The binder covers a patch made mostly of loops, with a short stretch of helix, where several acidic side chains lie beside a lysine and a phenylalanine. This surface belongs to an LppP/LprE family lipoprotein from Curtobacterium, and the sequence used may be a single domain of it.

Target sequence: MTETVTAPPSVAASTPTPTPTPTCGPTSGAEAAAAGIAALPLPAGLEDAKWDAANADYSGYDACAPLSWSVVEPEFATAGSPYAILLFHEGRYLGTATAEQYAFEPTIERRSESAVTVTYKFAKAGEPNAAPSGRTTATFTWNDETGRVDMTGDTPPAQ

The binder is a 125-residue nanobody, numbered sequentially along its chain.

Starting design: QVQLQESGGGLVQAGGSLRLSCAASGRTDSVYAYGWFRKAPGKEREFVAAINWIDDYIYYADSVKGRFAFSRDNAKNTVYLQMNSLKPEDTAVYYCVARPLRTTRGRSSDGLNYWGQGTQVTVSS

Computed backbone of the complex, before any changes:
């Protein structure tokens, strides 16, 4: 037999049992977040304000990812106003990353399809709000076994 | 990029009315919300009323609800605050504020807002 082994037509492509088609949410983070933002309570002392959905940062949203995020702040916010970090599983809104919302715009980095690391800022005692030097990090991970988000690390200290 | 000019302040007796205007000029096409804030001596600046043109939503501080009415004229880029049943505690400098859609991240949220110079309202008893 002369040796051009014709690979069987679908051996390398044996019909993979399709990975279940991921249930993907809306393609737009604004759409995915709209009801959650509307229902999101404001902290004490800010009850007359609104969360600013129009200026929210939806760049971390991914309709299909096991974990993705968006960030929203109140309308007419200042540096000391809270930021809410919204979490999504395959485009479905899960709630905020933390029960409490913290001041200063956080930095958020994707670690994997299922994990993000948040770097929070905080003003140490005696620091002006213009130059907060305190930093703490927390990693949020979607847990397929529990259907929940796990947190490791720390949030800003209570003031 | 956005300039705001308030007008219509002045001295009025308790129970009276005033109408404040805020005319916006400059790059107003990205502004989606306007608000009124006030600053009284010895107090922190407080929210009075706001209008959001995307949601067509108007909201008020509890202290002014039922007495003040916010309105807009989209064609003139002007918002109004009708203030009725004025009380001495309404005495303050009233500021108009405009909030545009954000185009850059990392900038302070305070830096997104454009403020007018304010107009004095004095309510005498």
């Amino acid at each position: 037999m002369t040796e051009t082994v014709t690979a069987p037509p679908s051996v390398a492509a044996s019909t993979p049992t399709p990975t279940p088609t991921p249930t993907c949410g809306p393609t737009s983070g604004a759409e995915a977040a709209a009801a959650g933002i509307a229902a999101l309570p404001l902290p004490a002392g800010l009850e007359d304000a609104k969360w600013d959905a129009a200026n929210a940062d939806y760049s971390g949203y991914d309709a299909c990812a096991p974990l993705s995020w968006s960030v929203v702040e109140p309308e007419f916010a200042t540096a000391g106003s809270p930021y809410a970090i919204l979490l999504f599983h395959e485009g479905r809104y899960l709630g905020t990353a933390t029960a409490e919302q913290y001041a200063f715009e956080p930095t958020i980095e994707r670690r994997s399809e299922s994990a993000v690391t948040v770097t929070y800022k905080f003003a140490k005692a005696g620091e002006p709000n213009a130059a907060p030097s305190g930093r703490t990090t927390a990693t949020f991970t979607w847990n397929d076994e529990t259907g929940r988000v796990d947190m490791t690390g720390d949030t800003p200290p209570a003031q | 990029q956005v300039q705001l000019q308030e007008s219509g302040g002045g001295l009025v007796q308790a129970g009276g009315s005033l109408r404040l205007s805020c005319a916006a000029s400059g790059r107003t096409d990205s502004v989606y919300a306007y608000g009124w804030f006030r600053k009284a001596p010895g107090k922190e600046r407080e929210f009075v009323a706001a209008i959001n043109w995307i949601d067509d939503y108007i909201y008020y501080a509890d202290s002014v609800k039922g007495r003040f009415a916010f309105s807009r004229d989209n064609a003139k880029n002007t918002v109004y605050l009708q203030m009725n049943s004025l009380k001495p505690e309404d005495t303050a400098v009233y500021y108009c504020v405009a909030r545009p859609l954000r185009t850059t991240r990392g900038r302070s949220s305070d830096g997104l807002n454009y403020w007018g110079q304010g107009t004095q309202v004095t309510v005498s008893s």

All structures here are models, so read every effect on binding as a prediction rather than a measurement. Each variant is made from, and compared with, the best design so far, called the parent. Target residues are marked as such, and all others belong to the binder.

## Variant 1: position 32

In CDR1, Tyr32 hydrogen-bonds to target Asp52 and rests against target Ala54. What follows from Tyr32 to Lys?

Prediction: The variant is predicted to bind far worse, and it has no reliable pose. Lysine would seem to suit a nearby aspartate, but in this parent its charge may not make up for the lost ring. The parent stays.

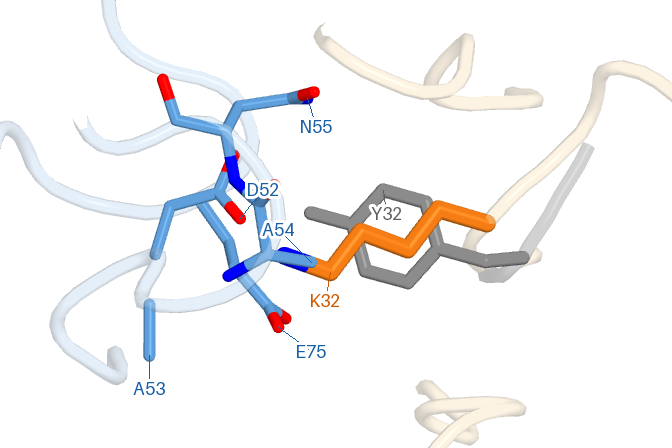
Tyr32 to Lys, overlaid on the parent's pose near target Asp52, Ala54 and Glu75, with the old side chain gray, the new one orange and target residues blue. These views use one predicted model apiece and draw its polar contacts as dashes; a bond that most other predictions lack is treated as absent in the text.

## Variant 2: positions 34, 52 and 102

Tyr34 in CDR1 grazes target Phe76, and Asn52 in CDR2 hydrogen-bonds to target Glu75. Arg102 in CDR3 lies against target Asn55, bonds to it through the backbone, and forms salt bridges with target Glu73 and Glu105. What happens with Tyr34 to Met, Asn52 to Asp and Arg102 to Ser together?

Prediction: The modelled interface deteriorates sharply, leaving the binder's placement uncertain. Serine cannot form arginine's salt bridges, and the new aspartate may repel target Glu75, though neither can be singled out. None of the substitutions is kept.

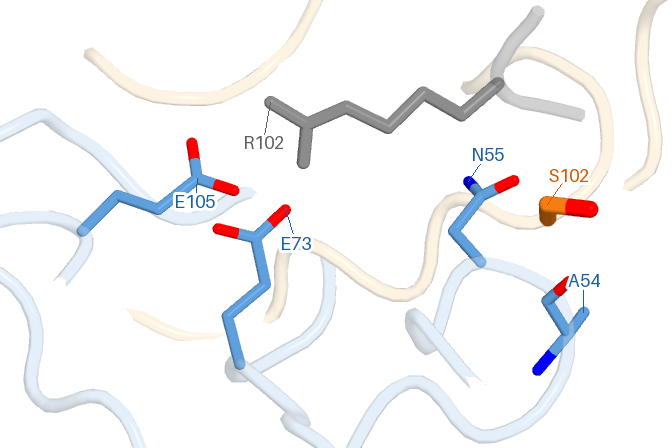
Arg102 to Ser, overlaid on the parent's pose near target Asn55, Glu73 and Glu105.

## Variant 3: position 52

Asn52 offers its amide as a hydrogen-bond partner to target Glu75. How does Asn52 to Ile fare on its own?

Prediction: This is computed to be highly unfavorable, and no dependable pose emerges. Isoleucine's side chain cannot donate a hydrogen bond, so it probably leaves the target's carboxylate short of a partner. Asn52 remains.

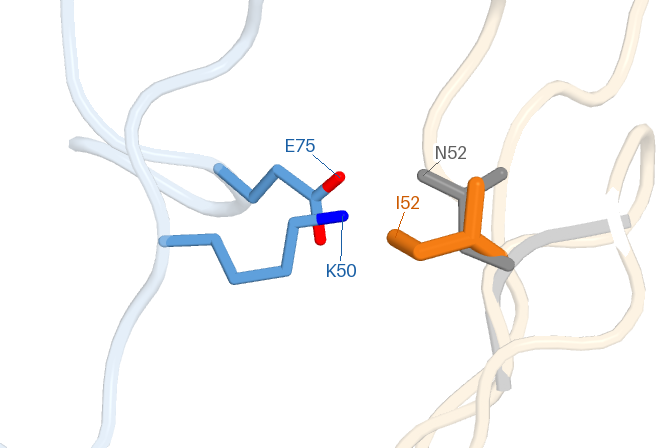
Asn52 to Ile, overlaid on the parent's pose near target Lys50 and Glu75.

## Variant 4: position 101

Leu101 in CDR3 makes a nonpolar contact with target Ala54. What is the effect of Leu101 to Phe?

Prediction: The variant is predicted to bind worse, with its position on the target unresolved. Both side chains are hydrophobic, so shape is the likelier cause: a flat ring may fit this spot less well than leucine. The parent is retained.

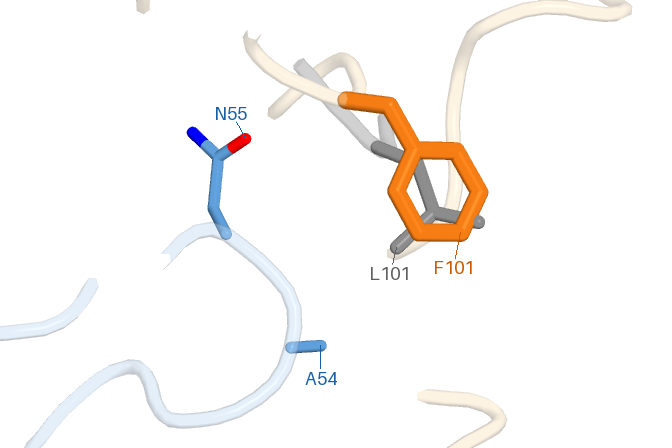
Leu101 to Phe, with target Ala54 and Asn55.

## Variant 5: positions 32, 57 and 59

Tyr32 meets target Asp52 and Ala54. In CDR2, Tyr57 leans on target Lys50, while Tyr59 covers target Ala49 and Lys50 and hydrogen-bonds to target Glu75. What do Tyr32 to Trp, Tyr57 to Pro and Tyr59 to Asp do together?

Prediction: The combination is computed to be strongly unfavorable and yields no trustworthy pose. Proline may distort CDR2, and aspartate would bring like charge toward target Glu75, but the cost cannot be divided among the substitutions. All are dropped.

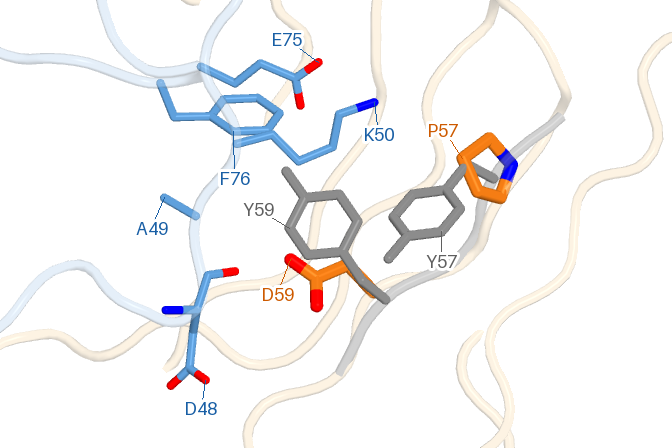
Tyr59 to Asp and Tyr57 to Pro, overlaid on the parent's pose near target Ala49, Lys50 and Glu75.

## Variant 6: position 106

Gly106 in CDR3 only brushes target Glu105. What comes of Gly106 to Tyr?

Prediction: The modelled interface deteriorates, and the binder is no longer placed with confidence. Glycine permits backbone angles that other residues resist, so tyrosine may strain the loop or simply crowd it. Gly106 stays.

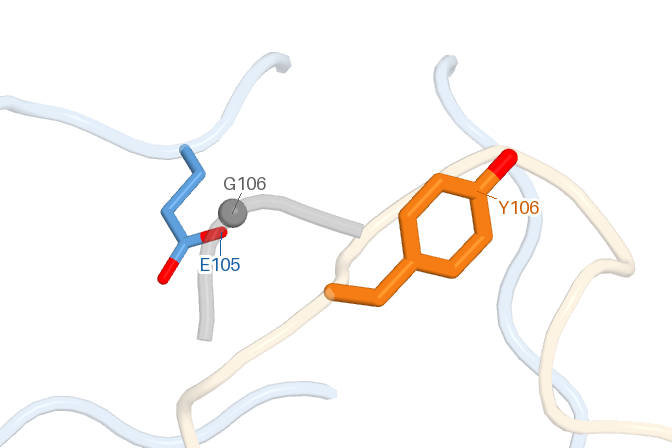
Gly106 to Tyr, overlaid on the parent's pose near target Glu105.

## Variant 7: position 100

Pro100 in CDR3 makes a backbone hydrogen bond to target Asn55. What does Pro100 to Leu do?

Prediction: The variant is predicted to bind better and becomes the parent. Leu100 keeps the backbone bond, and the differences appear elsewhere. Tyr32 now touches target Asn55, Tyr57 hydrogen-bonds to target Glu75, and Tyr59 presses against that glutamate. Meanwhile Leu101 loses target Ala54, and Arg102 and Arg105 each give up some contact with target Asn55. Removing proline's backbone constraint may let the binder settle differently.

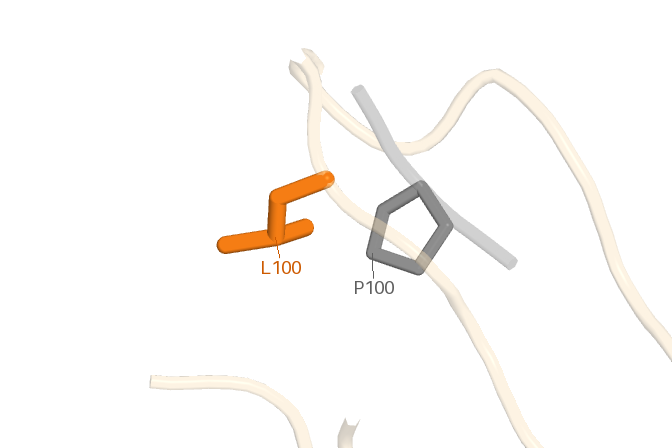
Pro100 to Leu, with no target residue close enough to be drawn.

## Variant 8: position 32

In the Leu100 parent, Tyr32 hydrogen-bonds to target Asp52 and touches target Ala54 and Asn55. How does Tyr32 to Lys fare in this setting?

Prediction: Here the substitution is computed to be favorable, and it is carried forward. Lys32 lies along target Asp52 and Ala54 and forms salt bridges with target Asp52 and Glu75. Arg99, Leu101 and Arg105 gain contact with target Glu75, Ala54 and Asp57, respectively. Asn52 and Tyr57 lose their hydrogen bonds to target Glu75, and Ile54 moves off target Ala54.

Only Leu100 distinguishes this design from variant 1. It plausibly allows a pose in which the lysine reaches both acids.

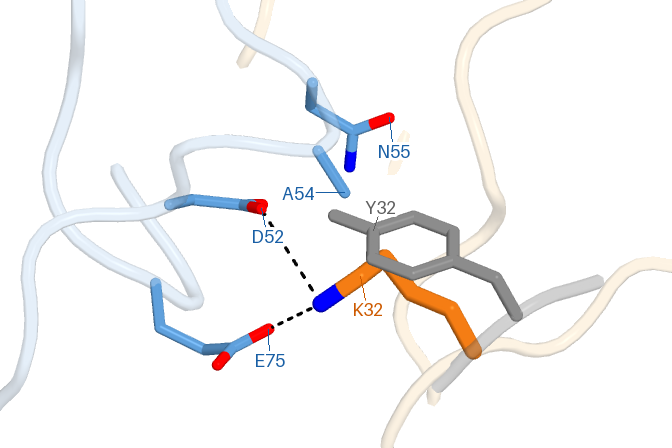
Tyr32 to Lys, with target Asp52, Ala54, Asn55 and Glu75.

## Variant 9: position 53

Trp53 in CDR2 has no consistent contact with the target. Does Trp53 to Leu make a difference?

Prediction: The modelled interface improves, and Leu53 joins the parent. It makes no consistent contact either, but Ala33 now meets target Glu75 and framework Asp62 meets target Asp48. Any benefit is presumably indirect, perhaps because a smaller side chain lets the loops sit closer.

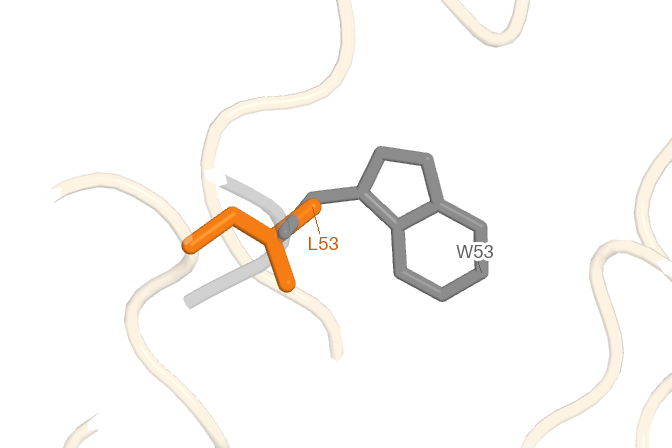
Trp53 to Leu, with no target residue near enough to show.

## Variant 10: positions 52, 59 and 101

Asn52 now only skims target Glu75. Tyr59 covers target Ala49 and Lys50 and hydrogen-bonds to target Glu75, while Leu101 touches target Ala54. What results from Asn52 to Leu, Tyr59 to Arg and Leu101 to Met?

Prediction: This variant is predicted to bind much worse and is set aside. Arg59 keeps contact with target Ala49 and Lys50, forms a salt bridge with target Glu75 and hydrogen-bonds to the backbone of target Asp48. However, Leu52 only skims target Glu75, and Met101 trades target Ala54 for a glancing touch on target Asn55. Lys32, Ala33 and Tyr57 also lose packing against target Asp52, Glu75 and Lys50, respectively. These losses seem to outweigh the new salt bridge, though no single substitution can be blamed.

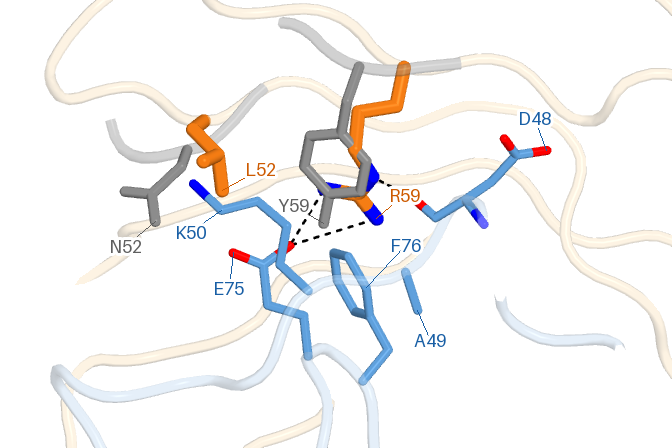
Tyr59 to Arg and Asn52 to Leu, with target Asp48, Ala49, Lys50 and Glu75.

## Variant 11: position 107

Arg107 in CDR3 has no consistent contact with the target. Does Arg107 to Leu make a difference?

Prediction: The substitution is computed to be very unfavorable, with no reliable pose. Direct contacts do not explain this, although the arginine may help shape the loop. The parent keeps Arg107.

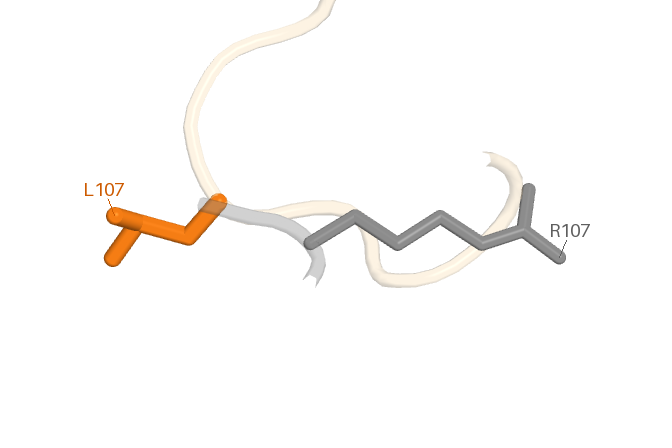
Arg107 to Leu, overlaid on the parent's pose, with no target residue in drawing range.

## Variant 12: position 57

The ring of Tyr57 lies against target Lys50. What happens with Tyr57 to Asn?

Prediction: The modelled interface deteriorates severely, and the pose becomes uncertain. Lost packing may contribute, but asparagine's own backbone preferences could also unsettle CDR2. Tyr57 is retained.

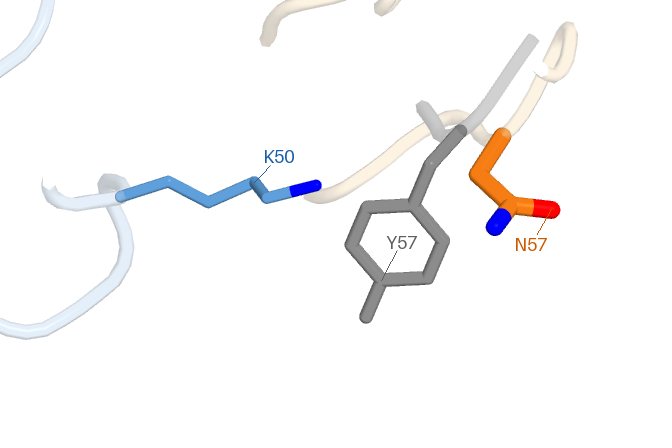
Tyr57 to Asn, with target Lys50.

## Variant 13: positions 101, 105 and 109

Along CDR3, Leu101 touches target Ala54, Arg105 forms a salt bridge with target Asp57, and Ser109 sits against target Glu73 and hydrogen-bonds to it. How do Leu101 to His, Arg105 to Gln and Ser109 to Tyr fare together?

Prediction: The variant is predicted to bind far worse, and the model cannot place it securely. Histidine makes a nonpolar contact more polar, glutamine lacks the charge for a salt bridge, and tyrosine adds bulk in a close spot. Any of these could be responsible, and none is kept.

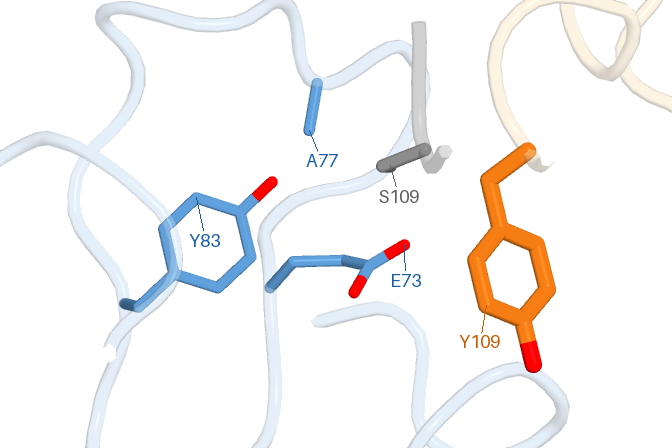
Ser109 to Tyr, overlaid on the parent's pose near target Glu73, Ala77 and Tyr83.

## Variant 14: position 111

Gly111 in CDR3 makes no lasting contact with the target. What is the effect of Gly111 to Glu?

Prediction: Computed binding is essentially unchanged, so the parent stays. Glu111 also stays clear of the target, which may be why its charge is tolerated. Asp62 loses its packing and backbone hydrogen bond with target Asp48, at no evident cost.

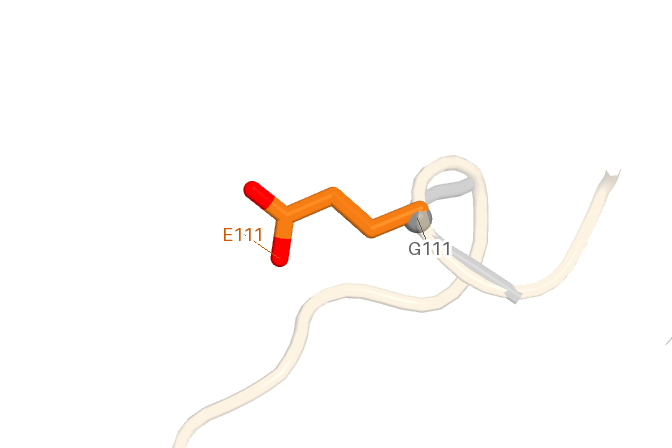
Gly111 to Glu, with no target residue close enough to be drawn.

## Variant 15: positions 104, 108 and 111

Thr104, Ser108 and Gly111 all lie in CDR3 without lasting target contacts. What follows from Thr104 to Asp, Ser108 to Pro and Gly111 to Glu together?

Prediction: The modelled interface improves, and all three are carried forward. None of the new residues makes a lasting contact, while Ser109 and Leu112 lose packing against target Glu73 and Asn55, respectively. The contacts therefore do not explain the gain. Since Glu111 alone is neutral, Asp104, Pro108 or some combination probably matters, perhaps by steadying the loop.

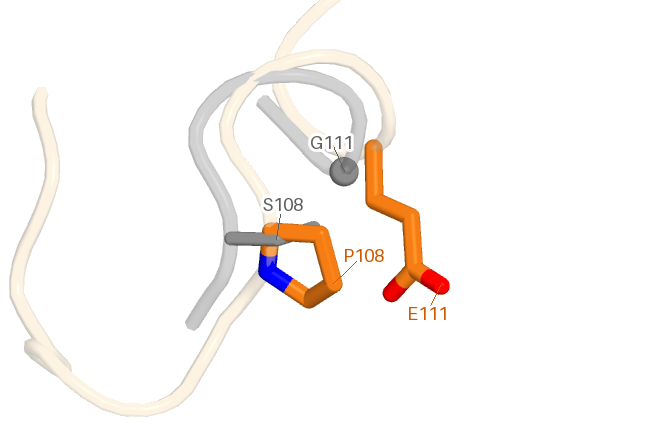
Ser108 to Pro and Gly111 to Glu, with no target residue near enough to show.

## Variant 16: position 57

In the current parent, Tyr57 still lies against target Lys50. What happens with Tyr57 to Gln?

Prediction: The variant is predicted to bind about as well as the parent, which stays. Gln57 has no consistent target contact, so the ring's packing appears dispensable here. The large cost of asparagine in variant 12 may thus reflect that particular residue or the earlier parent.

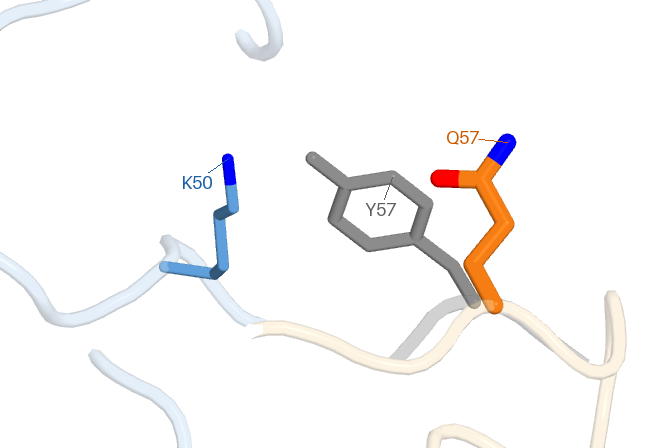
Tyr57 to Gln, with target Lys50.

## The final design

The best design is variant 15, which carries Tyr32 to Lys, Trp53 to Leu, Pro100 to Leu, Thr104 to Asp, Ser108 to Pro and Gly111 to Glu. It is predicted to bind far better than the starting design, and its interface is modelled with confidence.

Final sequence: QVQLQESGGGLVQAGGSLRLSCAASGRTDSVKAYGWFRKAPGKEREFVAAINLIDDYIYYADSVKGRFAFSRDNAKNTVYLQMNSLKPEDTAVYYCVARLLRTDRGRPSDELNYWGQGTQVTVSS

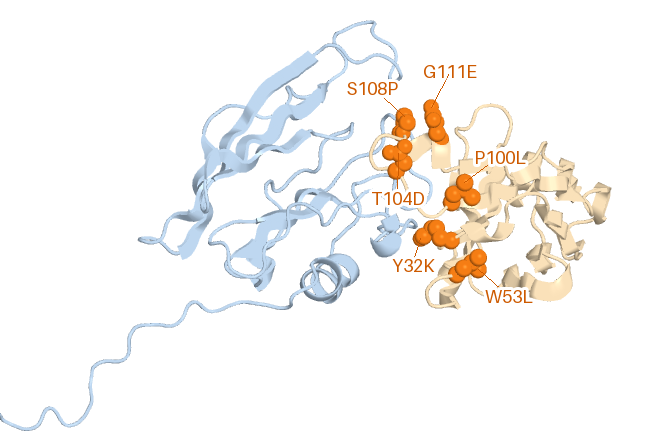
The whole final complex, with the target pale blue, the binder pale orange and side chains that differ from the start as orange spheres.

## What this target wants

The predictions favor positive side chains placed to reach the target's acids. Lys32 pairs with target Asp52 and Glu75, Arg99 with target Asp52 and Glu73, Arg102 with target Glu73, and Arg105 with target Asp57. Placement matters, since Lys32 helps only once Leu100 is present. Tyr59 and Ser109 add hydrogen bonds to target Glu75 and Glu73.

In the models, target Phe76 is enclosed by Ala33, Phe37, Ala50, Val97, Arg99 and Asn113. This suggests keeping a largely nonpolar lining there, although none of those positions is varied. Leucine is favored at binder position 101, against target Ala54, and the backbone at positions 100 and 102 holds target Asn55.

The predictions argue against isoleucine at binder position 52, asparagine at 57, phenylalanine at 101, tyrosine at 106 and leucine at 107. Every combination that replaces several contacting residues at once is also computed to be unfavorable. They leave room for acidic residues at positions 104 and 111, away from the target, and favor Leu53 and Leu100, whose side chains seem to act through the shape of the loops.